Tuning a minibinder against cytosine deaminase

The starting design was an 87-residue minibinder that laid two helices against its target, cytosine deaminase, with a long connecting loop running beside one of the enzyme's strands.

Target sequence: MKKIEPRAEARYVFNIGACLVSKDGKILGRGHNMRVQKGSATLHGEISALENSGRLPASAYAGATMYTTLSPCDMCTGACILYKIARVVIGENKTFVGGEEYLKARGVEVVVLENSECVELMTRFIEEKPGVWNEDIGEQ

Starting binder sequence: MTDEELLEIAERLLDALGEVAAEVAENDGEFPEAVALSVRVEGRSPEAPETPRSEEEKQRFQEAMKAEIEALKAELRAEYERQKAAQ

Predicted complex (target, then binder):
């Protein structure tokens, strides 16, 4: 079987960053997309933040807020629901919308920041490097 | 768009998130009115803390959150430089 080599642009794929804060205001963990750094199919920023918080009891996560740069994908949405994250704060969602409707249906507060500069820059990225973007969101 | 410009986009989004997290913590877990005017909020709001945090606790959170955001940005930049040097 032929080995799949990362392309040069893939090393600089936009990195989703996230920070998880407990209901009591403790910063539990931070993370960023580790697709390139660890060859990971799953470590998006949200999953990295959860992984880096360590093995905590469910009560530590319940009611927490996940701060993340982009709308969480289906995988990350499921993780937030599993751990009873109460609020997801999203940097921008004009360029990609993931599981926000499912989060809301499960009682999670969804907050979307509307920073027009960030939206414009992300729009340009996707238009100029669609292959790099599509790989990160599982479309290629 | 250059790879450095992509990194700068990520850094800008992280800064915006850190600022909002600090404002929410300053307001005891609620979005302050000024932030609410600039964001879209849907879904059920989480419950407020049983005991309001002191001004010292709020200041420590703001400093810690800023430090975490800067650490994330530094990690992204270090990876960018490592990959650039390996080309």
């Amino acid at each position: 079987m032929k080995k799949i080599e990362p392309r040069a642009e893939a090393r600089y794929v936009f990195n989703i960053g996230a920070c998880l804060v407990s209901k009591d205001g403790k910063i539990l963990g931070r993370g960023h997309n580790m697709r390139v750094q660890k060859g990971s199919a799953t470590l998006h920023g949200e999953i990295s933040a959860l992984e880096n918080s360590g093995r905590l009891p469910a009560s530590a996560y319940a009611g927490a807020t996940m701060y993340t740069t982009l709308s969480p994908c289906d995988m990350c949405t499921g993780a937030c629901i599993l751990y009873k994250i109460a609020r997801v704060v999203i940097g921008e969602n004009k360029t990609f919308v993931g599981g926000e409707e499912y989060l809301k249906a499960r009682g999670v507060e969804v907050v979307v920041l509307e920073n027009s500069e960030c939206v414009e820059l992300m729009t340009r990225f996707i238009e100029e490097k669609p292959g790099v973007w599509n790989e990160d969101i599982g479309e290629q | 768009m250059t790879d450095e410009e992509l990194l700068e986009i990520a850094e800008r989004l992280l800064d915006a998130l850190g600022e909002v997290a600090a404002e929410v913590a300053e307001n005891d877990g609620e979005f302050p009115e000024a932030v609410a005017l600039s964001v879209r909020v849907e879904g059920r709001s989480p419950e407020a803390p049983e005991t309001p945090r002191s001004e010292e606790e709020k200041q420590r959170f703001q400093e810690a959150m800023k430090a975490e955001i800067e650490a994330l940005k530094a990690e992204l930049r270090a990876e960018y430089e490592r990959q650039k040097a390996a080309q």

The binder's first helix set I9, L13, L17 and V20 against a largely nonpolar target surface that included Y67, L113, C118 and L121. Its second helix reached from the target's V21 and I27 past R30 and H32 to Y12. Each variant below was made from, and compared with, the best design at that point, called the baseline. All structures and outcomes were computed, with each predicted complex judged at its interface, and none was measured.

The first variant combined V20I with Q83R and ranked far better than the start. In the first helix, isoleucine kept valine's contact with target L113 while offering a little more nonpolar surface. Near the end of the second, arginine stayed against target Y12 but left R11. A fuller fit at position 20 was a plausible contributor, although the two effects could not be separated. Both substitutions were carried forward.

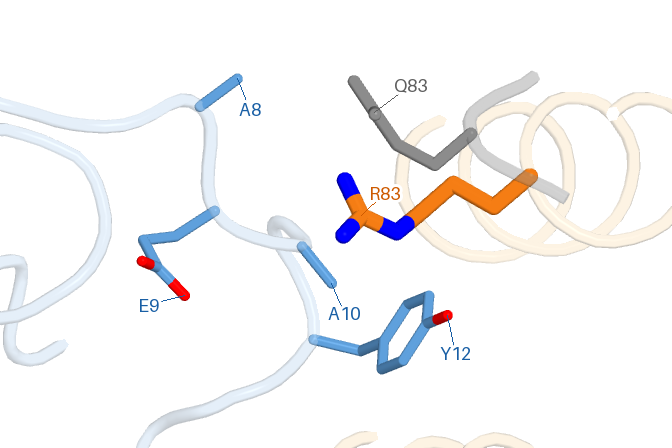
Q83R beside target A8, E9, A10 and Y12, with the old side chain in gray, the new one in orange and target residues in blue. Dashes in these pictures mark polar contacts in a single prediction; the text goes by what most predictions agree on, which may be fewer bonds.

With R44F and E75D, computed binding went down sharply. The loop arginine had touched target G107, whereas phenylalanine lay against I81, K84 and R106, and binder F61 lost target I27. Neither acid at position 75 held a lasting contact. Removing a charge from the loop may have been costly, but the contacts did not explain so large a drop.

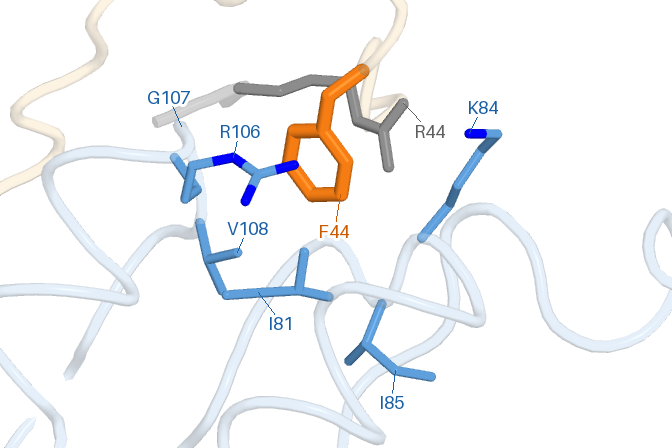
R44F among target I81, K84, R106 and G107.

A10L with R12H, both in the first helix, scored far below the baseline, and the binder could no longer be placed reliably. R12 had formed a salt bridge with target E117 and leaned on L121, while A10 had no consistent partner. Histidine is shorter and mostly uncharged, so it probably could not replace that bridge, though the added bulk at position 10 may also have mattered.

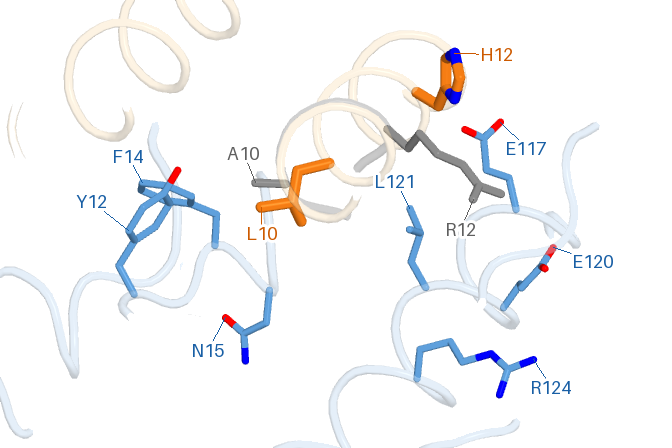
R12H and A10L near target F14, N15, E117, L121 and R124.

V24W and A64W were predicted to destabilize the complex greatly, leaving no dependable binding arrangement. V24 had rested on target Y67, and A64 had only grazed target I27. Tryptophan is the largest side chain, and one or both sites may have lacked room for it.

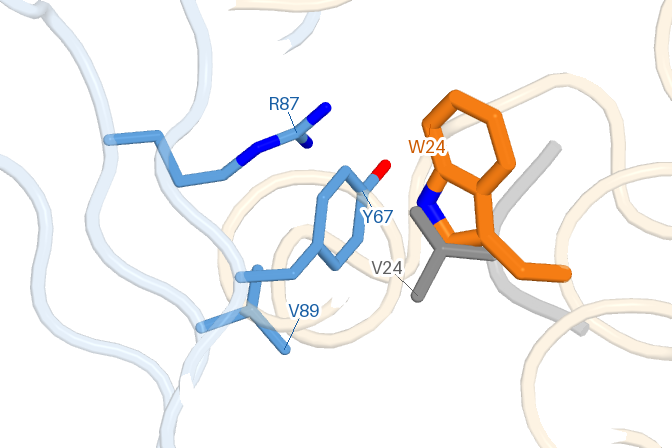
V24W beside target Y67, R87 and V89.

Pairing D3N with I20V ranked far worse, and the binder's position became uncertain. D3 had contacted target Y12, and I20 target L113. The substitutions removed a charge and a methyl group, respectively. Since the starting design had docked with valine at position 20, that residue alone was an incomplete explanation.

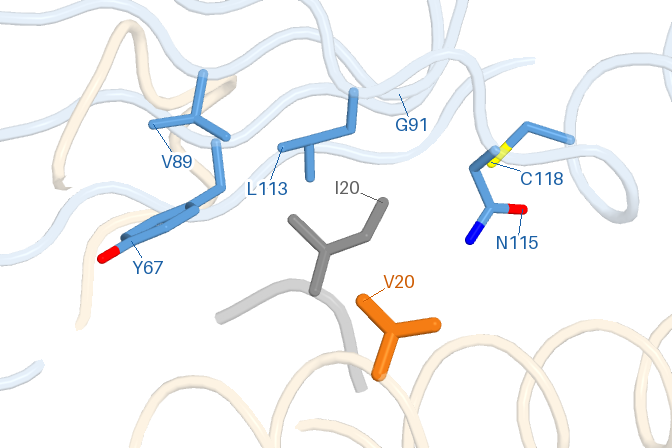
I20V near target V89, G91, L113 and N115.

F31N together with L72E was predicted to boost binding. In the second helix, leucine had merely touched target R30, whereas glutamate kept that contact and added a salt bridge. In the loop, asparagine gave up phenylalanine's contacts with target V111 and L113, but binder V24 reached L113 and binder D28 paired with target R87. The new charge pairs probably helped outweigh the lost aromatic packing. This variant became the baseline.

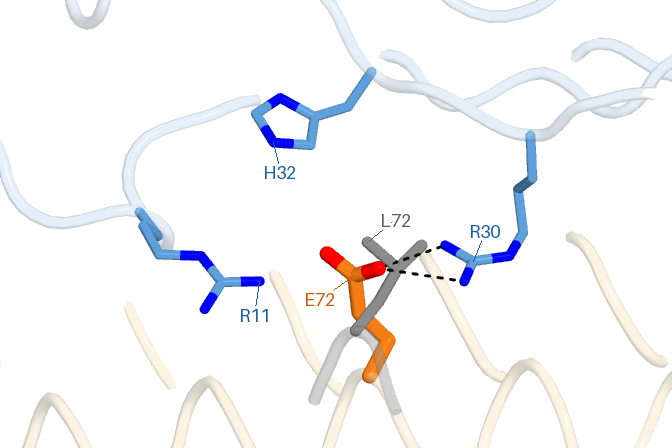
L72E with target R11, R30 and H32.

The combination of E72N and E75D scored far below that baseline and gave no trustworthy placement. E72 had been paired with target R30, and E75 with target R11. Neutralizing one acid and shortening both side chains plausibly loosened the second helix's hold on this positively charged patch.

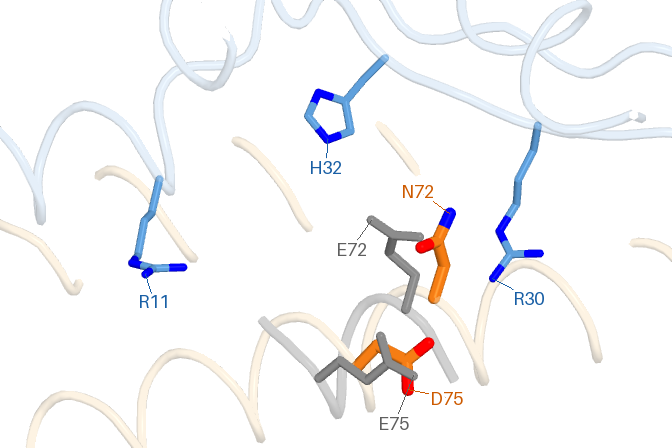
E72N and E75D facing target R11, R30 and H32.

Computed binding went up with A25W and L37G. Alanine in the first helix had scarcely reached target Y67, while tryptophan lay against target G25, where the absence of a side chain can let a flat ring approach the backbone. Loop position 37 had no regular contact before or after. The whole binder also shifted, bringing its A10 from target F14 to N15, its F61 onto G25 and its E79 onto Q37, so the gain may have been spread across the interface. Both substitutions joined the baseline.

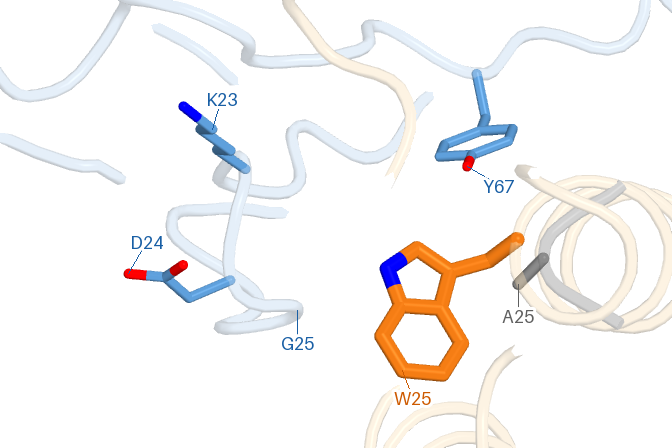
A25W near target K23, D24, G25 and Y67.

L6Y with R83L ranked about level with the baseline and was not kept. Tyrosine retained leucine's contact with target K129 but lost F125, and L83 gave up arginine's hydrogen bonds to the backbone of target V36 and Q37. Unless opposing effects cancelled, these contacts near the binder's ends contributed little.

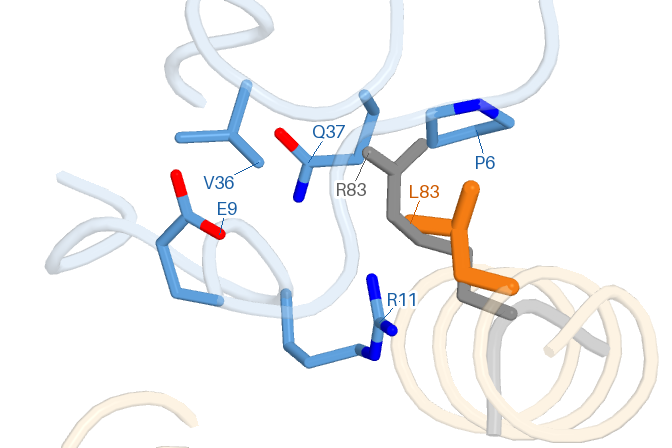
R83L beside target R11, V36 and Q37.

M1K and V24Y were predicted to diminish binding. Lysine still touched target E128 but brought a positive charge close to R124. Tyrosine kept valine's contacts with target Y67 and V89, and exchanged L113 for R87 and V111. Either charge repulsion or a poorer fit of the large ring could have been responsible, since reaching more residues need not mean fitting them well.

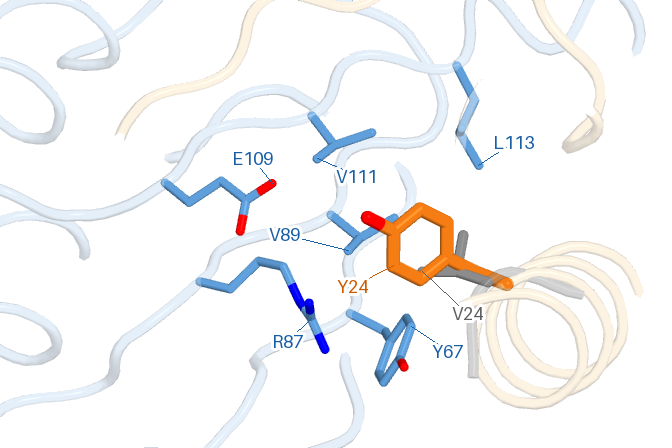
V24Y among target Y67, R87, V89, V111 and L113.

A71L plus E79D left computed binding essentially unchanged. Leucine settled against target R30, which alanine had only brushed, and the shorter acid at position 79 still met target Q37. Extra nonpolar contact beside the arginine apparently offered little, and the baseline stood.

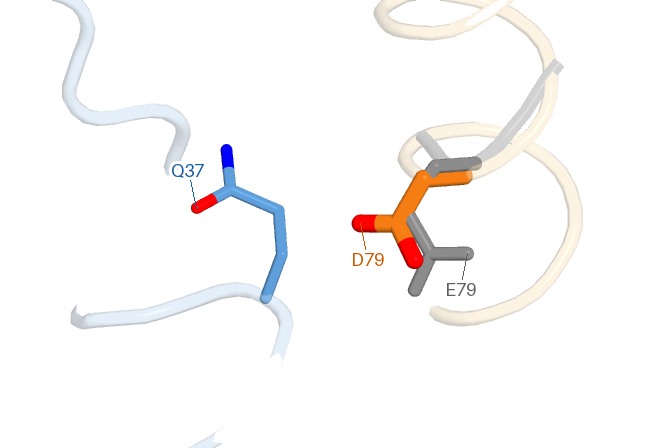
E79D next to target Q37.

The variant carrying M65Y and E72Q ranked far worse. Tyrosine contacted the same target residues as methionine, C19 and I27. In the baseline, E72 made a salt bridge with target R30 and hydrogen bonds to both the side chain and backbone of H32. Glutamine stayed beside those residues but made none of these bonds. Because it is nearly the same size as glutamate, the result pointed to the lost charge, although a cost from tyrosine could not be excluded.

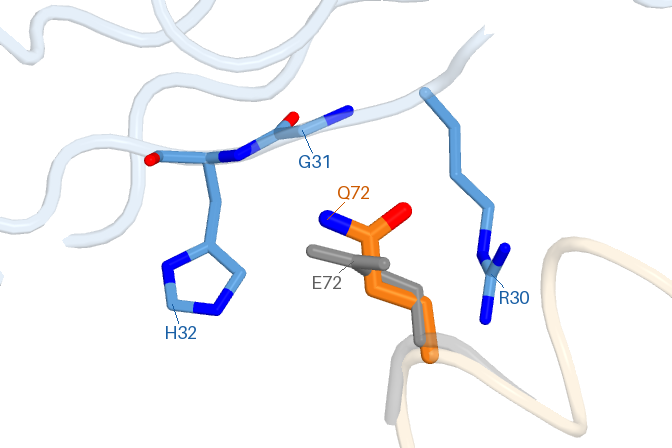
E72Q with target R30, G31 and H32.

S38T with E75D scored about the same as the baseline, which was retained. Threonine in the loop came just within reach of target V112 and L113, where serine had no lasting contact. Aspartate preserved the salt bridge that E75 now made with target R30. This tolerance suggested that R44F and E72N had driven the earlier losses involving E75D, though those arose on different baselines.

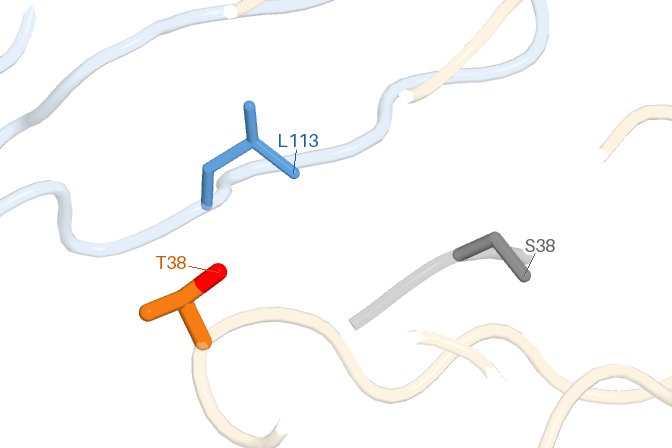
S38T near target L113.

A10L and L13V were predicted to destabilize the complex. Leucine at position 10 spread over target V13, F14, N15 and H32, but the backbone hydrogen bond from that position to N15 disappeared. Valine at position 13 kept target L121 while trading C118 and M122 for N15, I16 and T69. The original pattern, a small residue followed a turn later by a longer one, seemed to seat the helix better.

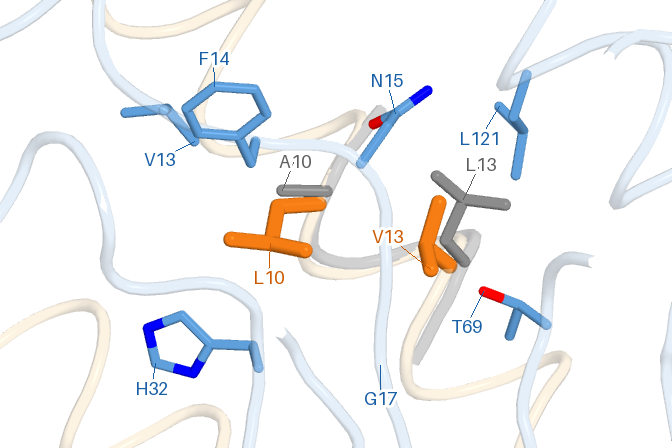
L13V and A10L among target V13, F14, N15, H32, T69 and L121.

Computed binding went down steeply for L14N with I20G, and no convincing docked structure emerged. L14 had lightly touched target G17, while I20 had rested against target L113 and N115. Both substitutions removed nonpolar surface, and glycine also tends to weaken helices, so the first helix may have lost both packing and rigidity.

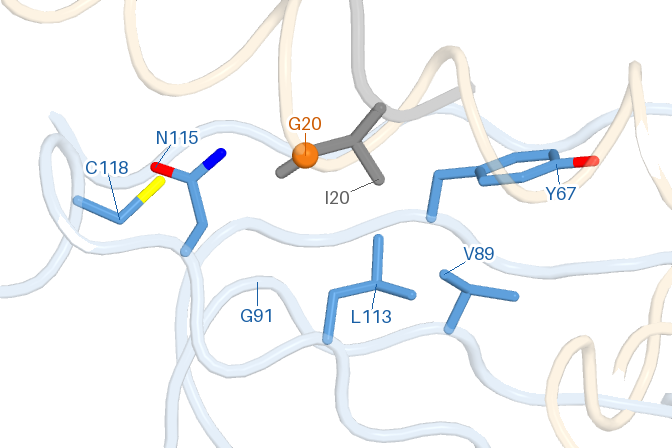
I20G near target V89, G91, L113 and N115.

G37S and F61H made no appreciable difference to the ranking and were not carried forward. Position 37 remained without a regular partner. Histidine lost phenylalanine's contact with target V21 but stayed on G25 and formed a hydrogen bond to its backbone, perhaps an even exchange of nonpolar contact for a polar bond.

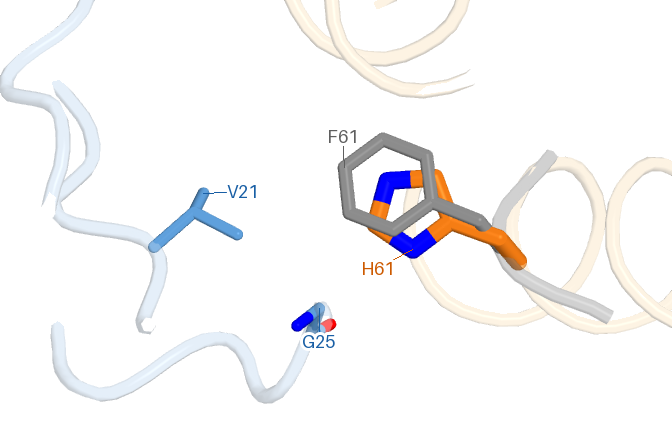
F61H beside target V21 and G25.

Restoring two starting residues through I20V and E72L scored below the baseline. Valine still met target L113 and N115, and also touched G91. Leucine stayed against target R30 and G31 but could supply neither the salt bridge nor the hydrogen bonds to H32. The contacts made position 72 the likelier source of the loss, without clearing position 20.

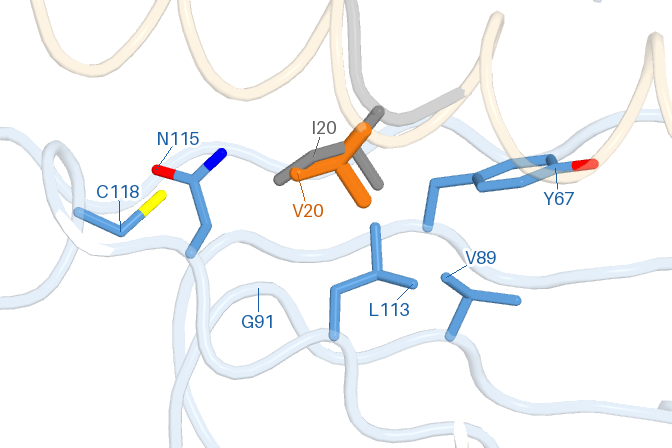
I20V with target G91, L113 and N115.

F61H combined with E68Y was predicted to diminish binding. Histidine again bonded to the backbone of target G25. Tyrosine kept glutamate's contacts with target I27 and R30, including a hydrogen bond from the binder's backbone, but lost the salt bridge to R30. Since F61H had been tolerated alongside G37S, the missing charge at position 68 was the more probable cause.

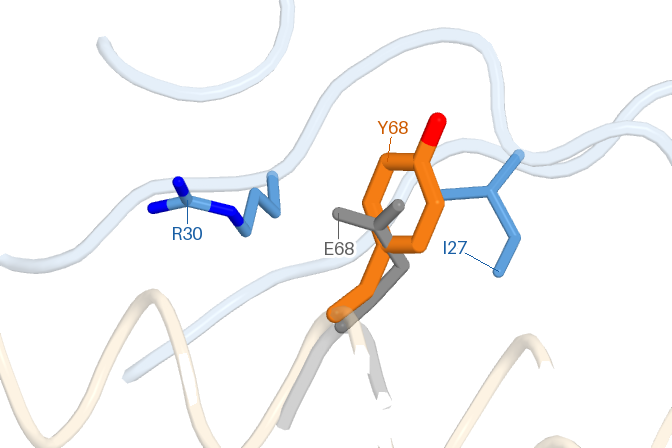
E68Y facing target I27 and R30.

L13Y with E72S ranked worse. Tyrosine retained leucine's contacts with target C118, L121 and M122, adding T69 and a hydrogen bond to the C118 backbone. Serine formed a hydrogen bond with target R30, but the salt bridge and the contacts with G31 and H32 were gone. The result fitted a preference for glutamate at position 72 and left the tyrosine's own effect unresolved.

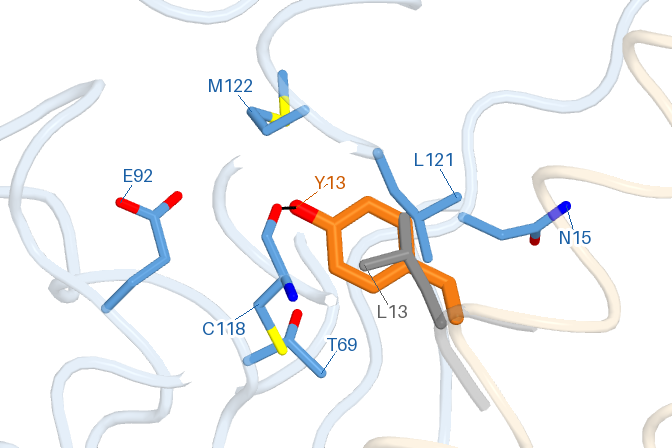
L13Y among target T69, C118, L121 and M122.

The best design overall carried V20I, A25W, F31N, L37G, L72E and Q83R. It ranked far better than the start, and its interface was predicted with confidence.

Final binder sequence: MTDEELLEIAERLLDALGEIAAEVWENDGENPEAVAGSVRVEGRSPEAPETPRSEEEKQRFQEAMKAEIEAEKAELRAEYERRKAAQ

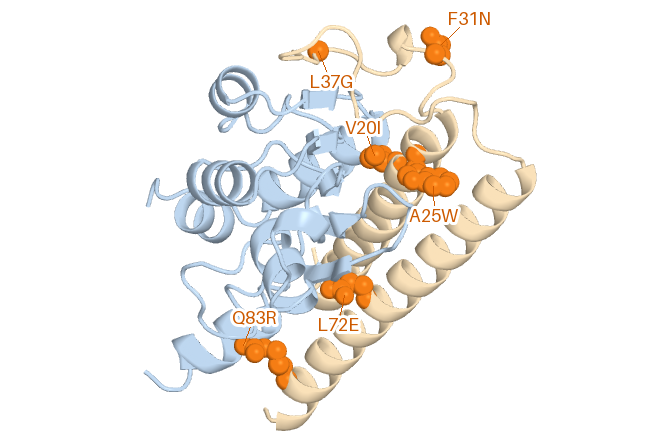
The whole final complex, with the target in pale blue, the binder in pale orange and side chains that differ from the start as orange spheres.

Taken together, the predictions favored an acidic second helix facing the target's R30 and H32. Glutamate at binder position 72 had the strongest support, since every variant that replaced it ranked worse, although each also carried another substitution. Glutamate was likewise preferred at 68, while either acid appeared acceptable at 75. Along the first helix, the favored pattern was nonpolar and closely fitted: alanine at 10, leucine at 13 against target C118, L121 and M122, isoleucine at 20 and valine at 24 around target L113, and tryptophan at 25 over target G25. Binder L17 lay at the center of this face but was never varied, and binder R12 supplied a charge partner for target E117.

Positions 37, 38, 61, 71, 79 and 83 of the binder seemed tolerant of the alternatives tried. The predictions argued against neutralizing binder E68 or E72, placing large rings at 24 or leucine at 10, stripping nonpolar side chains from the first helix and, more tentatively, replacing the arginines at 12 and 44.